User: The target is a late competence development ComFB family protein from Savagea.

Target sequence: MIVNVMEEVVEEVLKRYRTELKLCCDCQHCTTDVKALALNDLTPKYVTNPNHSVYVRAVLEGDPQEVTKLLSVVTRAASKVSANPRCSANSTRE

Starting nanobody: QVQLVESGGGLVQAGGSLRLSCAASRSTGIFGTMGWYRQAPGKQRELVADISVLGGTNYADSVKGRFTIARDNAKNTAYLQMNSLKPEDTAVYYCNAELGILNPRELWGQGTQVTVSS

Folding the sequences together gives this model.
Amino acid sequence: MIVNVMEEVVEEVLKRYRTELKLCCDCQHCTTDVKALALNDLTPKYVTNPNHSVYVRAVLEGDPQEVTKLLSVVTRAASKVSANPRCSANSTRE
Amino acid sequence: QVQLVESGGGLVQAGGSLRLSCAASRSTGIFGTMGWYRQAPGKQRELVADISVLGGTNYADSVKGRFTIARDNAKNTAYLQMNSLKPEDTAVYYCNAELGILNPRELWGQGTQVTVSS
């Protein structure tokens, strides 16, 4: 199977920094939308061996420019989703 | 091995200012949360301020409005601006940082003495 390691990386960033990212809600729709927007602006890192995901994560963390790009992309995605959420939480506010 | 290098401590009169710096000893990946703790003689180590990689800050109540923490992610460096210093700010100040953001490991500096005379 082929796996994009950046999917799990974005998921971890969202879990770790949810409060600071100021997501409008915890719902799966908002989380999925943020992840999709972020992944479309990131270079994918495909592996066929799940054990290689540890290596890919280590290389990423050793490159401050790549980490900065990752954080900025996820922050922009979170901002876009929070400005125009699709979830029912927004439909109750006039 | 990566170590945290602290600078900027010293002796200052009450009402004065100091700026602490904390940086990696060599090139490394970005730090996660960085911050300072302090320990006065006979007291427990306490958080002074920290700052996340996204820029979120926390301050101890005793330093709010007087101290400002900042970071430069390009230099992997944190700064603590300490203004309006009081004798009760006298302590050893320890830099603390998380190495990495996905699987962070904690690092501590050696400590730098800050002494505020009345």

Reply: All structures and binding effects here are computed estimates that only experiments could confirm.

User: With each chain numbered sequentially, what does Ile30Asn/Ile101Phe do in the nanobody?

Reply: Ile30 in CDR1 rests against target Pro64 and Val67. Ile101 in CDR3 touches target Val67 and Leu71, while its backbone hydrogen-bonds to Arg16 and Glu61. Predicted affinity decreases sharply, and no reliable binding pose emerges. Asparagine may be too polar for this hydrophobic surface, or phenylalanine too bulky. The starting design remains the current lead.

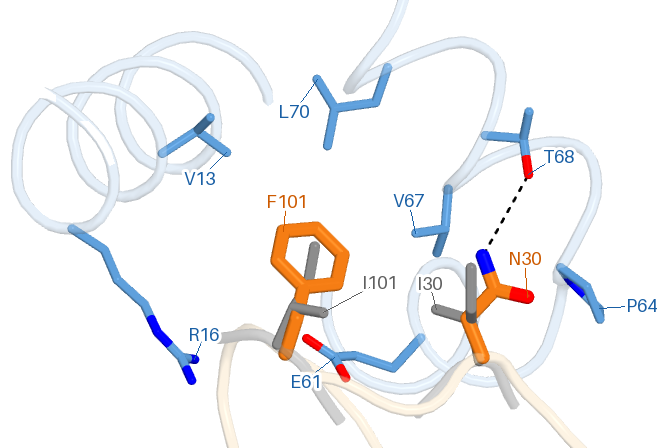
Ile30Asn/Ile101Phe is shown with old side chains in gray, new ones in orange, and target residues including Pro64 and Val67 in blue. The close-ups each come from a single predicted structure, whose polar contacts are dashed; some don't hold up in repeat predictions, and the text doesn't count them.

User: What about Leu54Arg?

Reply: Leu54 in CDR2 nestles among target Tyr17, Glu20, Leu21 and Leu71. The mutation brings a large decrease in predicted affinity and is dropped. The binder's placement becomes uncertain, but a long, charged side chain probably suits this mostly hydrophobic patch poorly, even with Glu20 nearby.

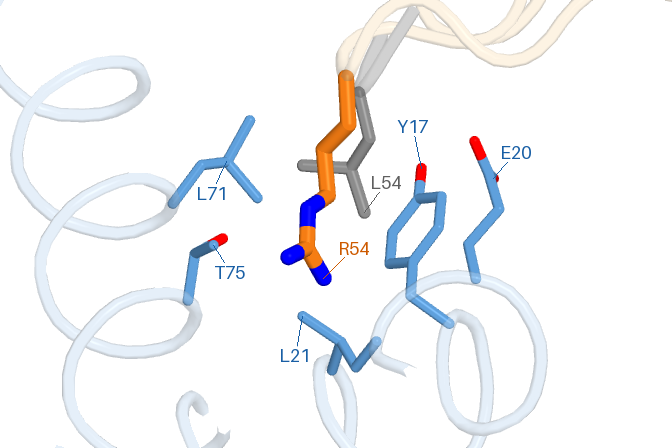
Leu54Arg is overlaid on the earlier pose beside target Tyr17, Glu20, Leu21 and Leu71.

User: How does Thr28Phe/Leu102Lys fare?

Reply: Thr28 in CDR1 only grazes target Pro64. Leu102 in CDR3 contacts target Val9, Glu12, Arg57 and Glu61, with backbone hydrogen bonds to Arg16 and Glu61. Predicted affinity decreases, so the current lead stays. There is no dependable pose to inspect. Charge at position 102 may be unwelcome, although the phenylalanine could also contribute.

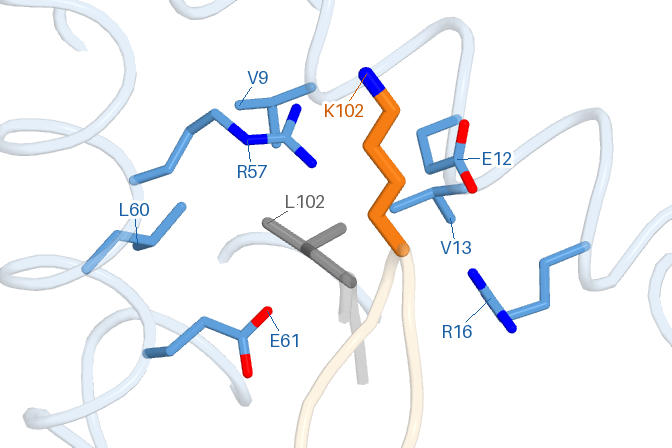
Leu102Lys is laid onto the earlier pose near target Val9, Glu12, Arg57 and Glu61.

User: And Thr33Arg/Ser52Val?

Reply: Thr33 in CDR1 has no consistent target contact, while Ser52 in CDR2 hydrogen-bonds to target Glu20. Predicted affinity increases, making this candidate the current lead. Val52 lies against target Tyr17 and Glu20, whereas Arg33 finds no steady partner. Binder Gly56 loses its backbone bond to Glu20, and Leu102 gains contact with target Leu60 while trading its packing against Arg57 for a backbone bond. Covering the tyrosine ring may outweigh the lost hydrogen bonds, but neither mutation is tested alone.

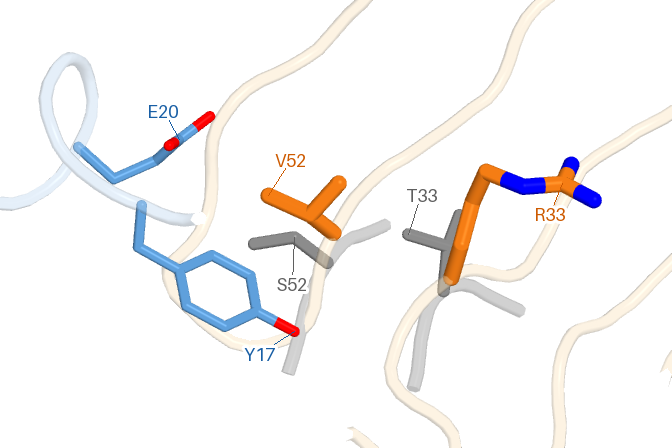
Thr33Arg/Ser52Val appears with target Tyr17 and Glu20.

User: What happens with Leu54Asp/Leu102Ala?

Reply: In the current lead, Leu54 touches target Tyr17, Glu20 and Leu21, and Leu102 touches target Val9, Leu60 and Glu61. Predicted affinity decreases steeply, and the pair is discarded. No pose can be trusted. Both patches plausibly lose hydrophobic packing, and aspartate may also repel Glu20.

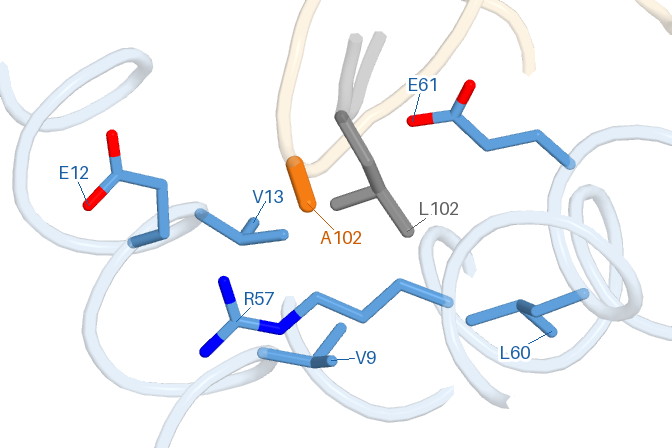
Leu102Ala is shown among target Val9, Arg57, Leu60 and Glu61.

User: What does Leu54Ile do?

Reply: It replaces the same leucine beside target Tyr17, Glu20 and Leu21. Predicted affinity is essentially unchanged, and the current lead keeps leucine. Ile54 touches those three residues and target Leu71, as leucine does in the starting design. The site seems to accept either branching pattern in a hydrophobic side chain of this size.

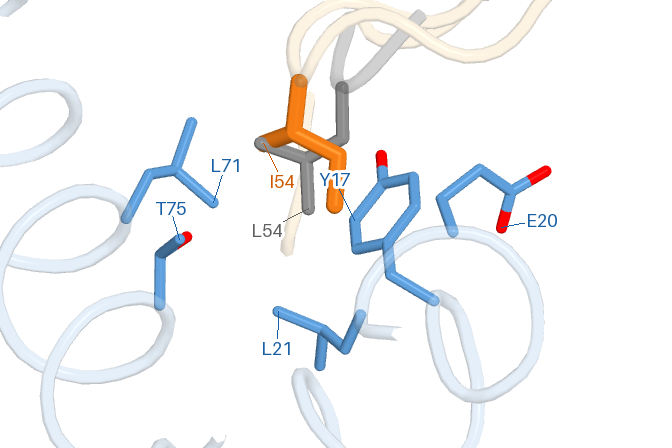
Leu54Ile is drawn with target Tyr17, Glu20, Leu21, Leu71 and Thr75.

User: How about Ile30Gly?

Reply: Ile30 covers target Pro64 and Val67. Removing its side chain decreases predicted affinity, so isoleucine stays. Gly30 makes no lasting contact, some CDR3 backbone bonds switch partners, and binder Leu102 loses target Leu60. This single mutation suggests that Ile30 supplies useful packing, although glycine may also loosen the loop.

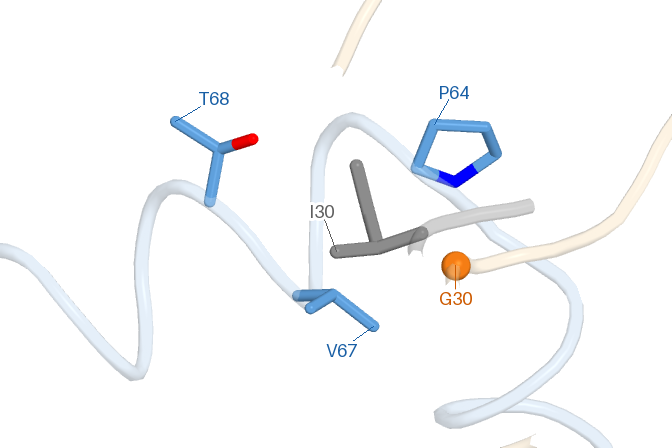
Ile30Gly is shown beside target Pro64, Val67 and Thr68.

User: What is the effect of Leu102Ile?

Reply: Leu102 sits against target Val9, Leu60 and Glu61, with backbone bonds to Arg57 and Glu61. Here predicted affinity increases, and the candidate becomes the current lead. Ile102 keeps those interactions and adds packing against target Arg57 and Leu70. Binder Asn103 gains a hydrogen bond to the Arg57 backbone, though Ile30 loses target Pro64. Because the two isomers are equal in size, the benefit probably comes from shape: isoleucine branches closer to the backbone and seems to fit better between these helices.

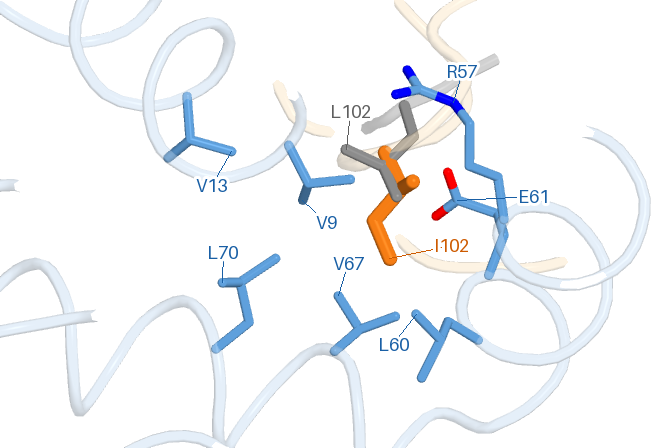
Leu102Ile appears among target Val9, Arg57, Leu60, Glu61 and Leu70.

User: What follows from Ile101Val/Ile102Asn/Pro104Gln?

Reply: Ile101 now touches target Tyr17, Val67 and Leu71, Ile102 fills the site just described, and Pro104 leans on target Arg16. A large decrease in predicted affinity leaves the current lead in place. The candidate has no well-defined pose. Less hydrophobic surface and the loss of proline's rigidity could both weaken CDR3, but their effects cannot be separated.

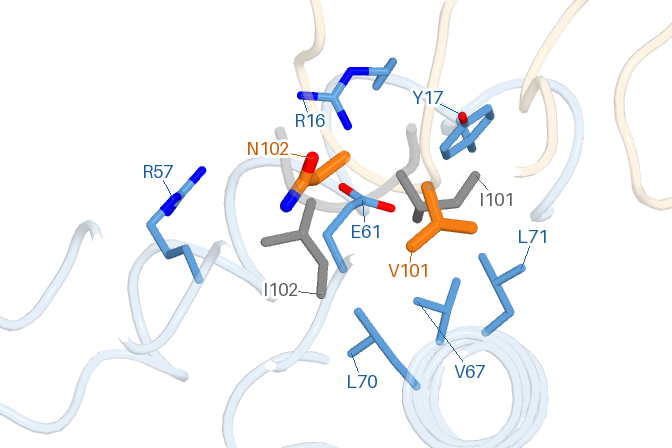
Ile101Val/Ile102Asn is overlaid on the earlier pose near target Tyr17, Glu61, Val67 and Leu70.

User: And Gly32Ile/Gly100Leu/Ile102Leu?

Reply: Gly32 in CDR1 and Gly100 in CDR3 both skim target Tyr17, and Gly100 also brushes Glu61. Ile102 reaches target Val9, Arg57, Leu60, Glu61 and Leu70. Predicted affinity decreases greatly, and none of the mutations is kept. The binder shifts, with Ile32 meeting target Leu71, Leu100 meeting Glu12 and Val13, and Leu102 meeting Ala58 and Glu61. Binder Leu54 loses target Glu20 and Leu21. Bulk in place of the glycines may force a poorer arrangement despite the new contacts.

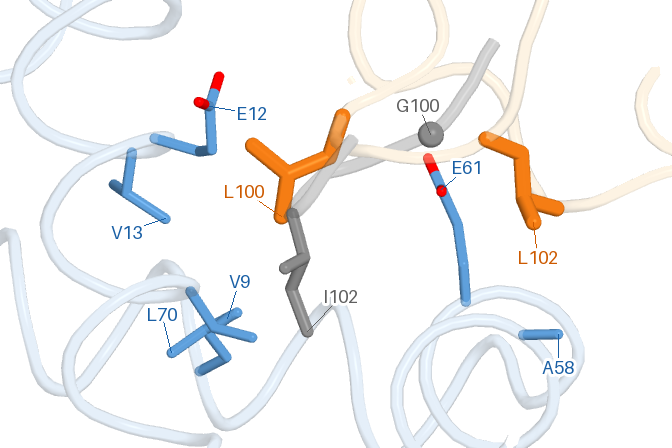
Gly100Leu/Ile102Leu is shown near target Glu12, Val13, Ala58 and Glu61, with the old binder laid onto the new pose.

User: How does Ile102Ala/Asn103Glu/Pro104Leu compare?

Reply: Beside the Ile102 site, Asn103 both rests against and hydrogen-bonds to target Arg57, and its backbone bonds to Glu61. Pro104 contacts target Arg16. Predicted affinity decreases sharply, so the candidate is set aside. With no reliable pose, the cause is uncertain. Alanine probably leaves its site underfilled, and any attraction between the new glutamate and Arg57 seems unable to compensate.

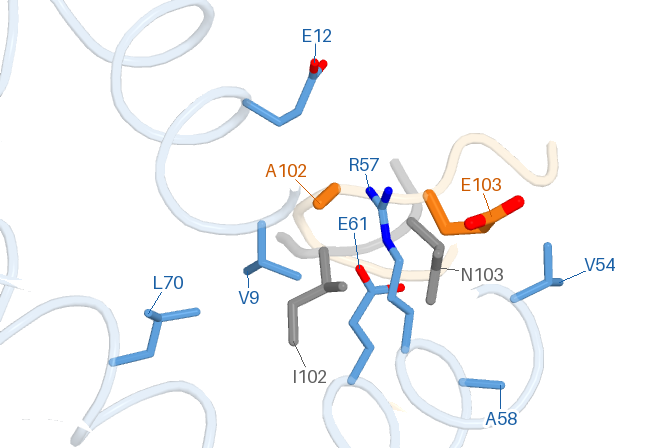
Ile102Ala/Asn103Glu is drawn with target Val9, Arg57, Glu61 and Leu70.

User: What about Val52His/Pro104Glu?

Reply: Val52 contacts target Tyr17 and Glu20, and Pro104 contacts target Arg16. The result is a steep decrease in predicted affinity, and the current lead stands. The binder cannot be placed with confidence. Histidine may crowd the tyrosine, or CDR3 may need proline's shape more than a possible salt bridge to Arg16.

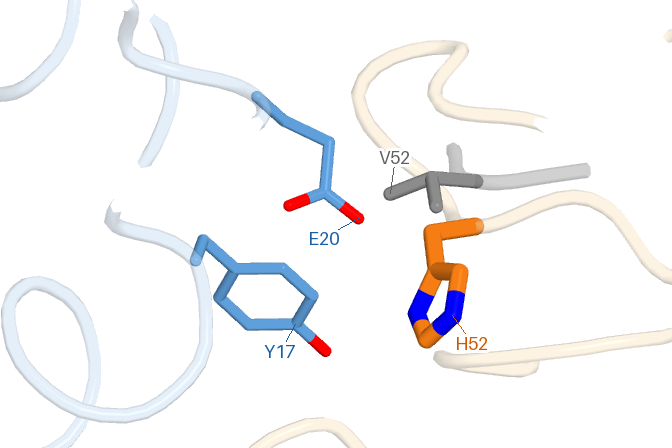
Val52His appears beside target Tyr17 and Glu20.

User: What does Gly29Ile/Phe31Leu/Leu54Ile do?

Reply: Gly29 and Phe31 in CDR1 make no regular target contact, while Leu54 touches target Tyr17, Glu20, Leu21 and Leu71. Predicted affinity increases, and all three mutations enter the current lead. Ile29 reaches target Glu61, Leu31 has no steady partner, and Ile54 keeps leucine's contacts. Binder Ile30 regains target Pro64, binder Arg33 hydrogen-bonds to the backbone of target Arg16, and binder Asn58 bonds to target Glu20, though Ile101 loses Tyr17. Since Leu54Ile alone is neutral in an earlier design, the CDR1 mutations may be responsible, but neither is isolated.

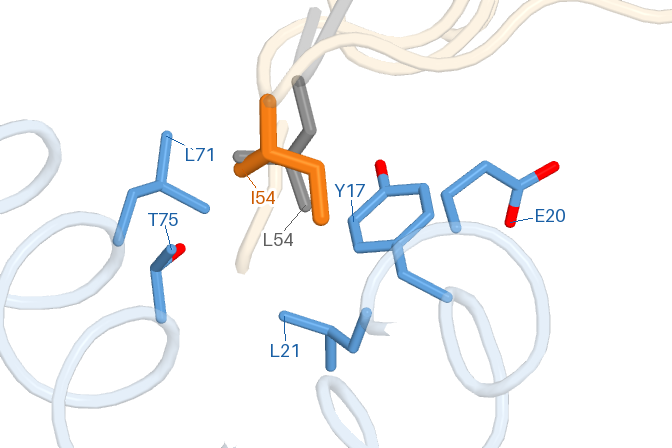
Leu54Ile is shown against target Tyr17, Glu20, Leu21 and Leu71.

User: How does Gly100Lys fare?

Reply: Gly100 makes only glancing contact with target Glu61. Predicted affinity decreases greatly, so glycine is retained. Lys100 lies against Glu61, but binder Asn103 loses its hydrogen bonds to target Arg57, and binder Asn58 loses its bond to target Glu20. As the earlier candidate with leucine here also suggests, the loop may need glycine's small size or backbone freedom.

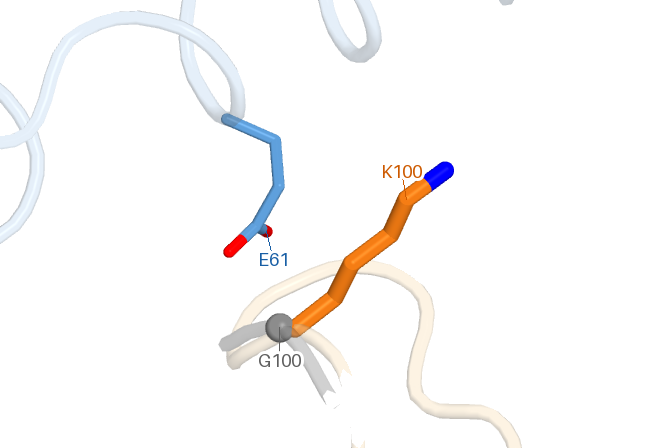
Gly100Lys is drawn beside target Glu61.

User: And Ile102Thr?

Reply: Ile102 contacts target Val9, Arg57, Leu60, Glu61 and Leu70. With threonine, predicted affinity decreases, and isoleucine stays. Thr102 keeps the backbone bonds and adds hydrogen bonds to Glu61 and the Arg57 backbone, but retains packing only with Val9. Binder Asn103 also loses its bonds to Arg57. Threonine branches like isoleucine, so hydrophobic bulk appears to matter as well as shape.

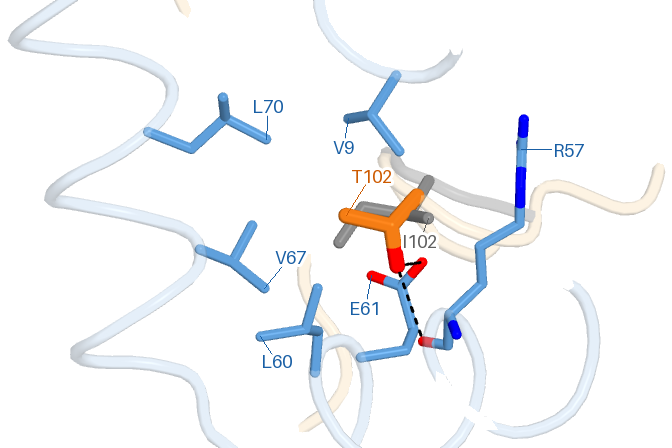
Ile102Thr appears among target Val9, Arg57, Leu60, Glu61 and Leu70.

User: What happens with Ile30Tyr/Ile54Ala/Ile101Met?

Reply: Ile30 covers target Pro64 and Val67, Ile54 occupies the patch around target Tyr17 and Leu21, and Ile101 touches target Val67 and Leu71. Predicted affinity decreases sharply, and the current lead is unchanged. No convincing pose emerges. Alanine may leave a gap, while tyrosine and methionine may fit poorly where compact isoleucines sit.

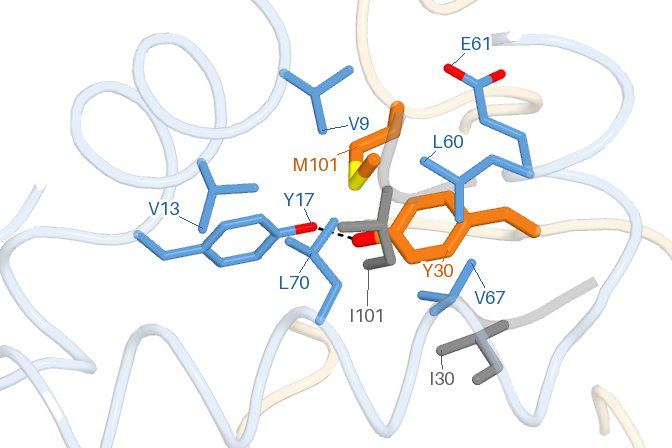
Ile30Tyr/Ile101Met is shown with target Tyr17, Glu61, Val67 and Leu70.

User: Which design comes out best overall?

Reply: It is the one carrying Gly29Ile/Phe31Leu/Thr33Arg/Ser52Val/Leu54Ile/Leu102Ile, with a large increase in predicted affinity over the start and a confidently modelled interface.

Final nanobody: QVQLVESGGGLVQAGGSLRLSCAASRSTIILGRMGWYRQAPGKQRELVADIVVIGGTNYADSVKGRFTIARDNAKNTAYLQMNSLKPEDTAVYYCNAELGIINPRELWGQGTQVTVSS

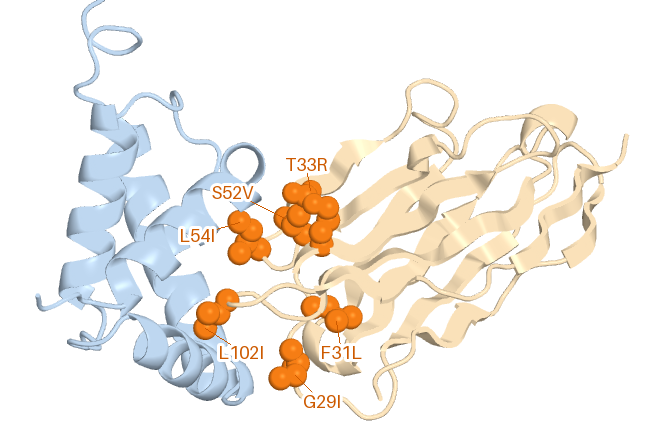
The whole final complex shows the target in pale blue and the binder in pale orange, with side chains that differ from the start as orange spheres.

User: What does this target want from a binder?

Reply: The predictions favor medium-sized, branched hydrophobic side chains against its helices. Binder Ile102 fills the site lined by target Val9, Leu60 and Leu70 better than leucine or threonine does. Ile30 and Ile101 together cover target Pro64, Val67 and Leu71. Position 54 takes leucine or isoleucine against target Tyr17, Leu21 and Leu71, supported by binder Val52 and Val53.

Polar contacts surround this packing in the final model. The CDR3 backbone bonds to target Arg16, Arg57 and Glu61, and binder Asn103 also bonds to Arg57. Target Glu20 forms a salt bridge with binder Arg33 and a hydrogen bond with binder Asn58, while binder Glu98 bonds to target Tyr17.

The predictions also favor keeping binder Gly100 and, less certainly, Pro104, which changes only in combinations. They disfavor charge at position 54, small or polar residues at 102, and removing the side chain at 30. A nearby target glutamate is not reason enough to add a positive charge where the binder seems to need hydrophobic packing or room for its loop.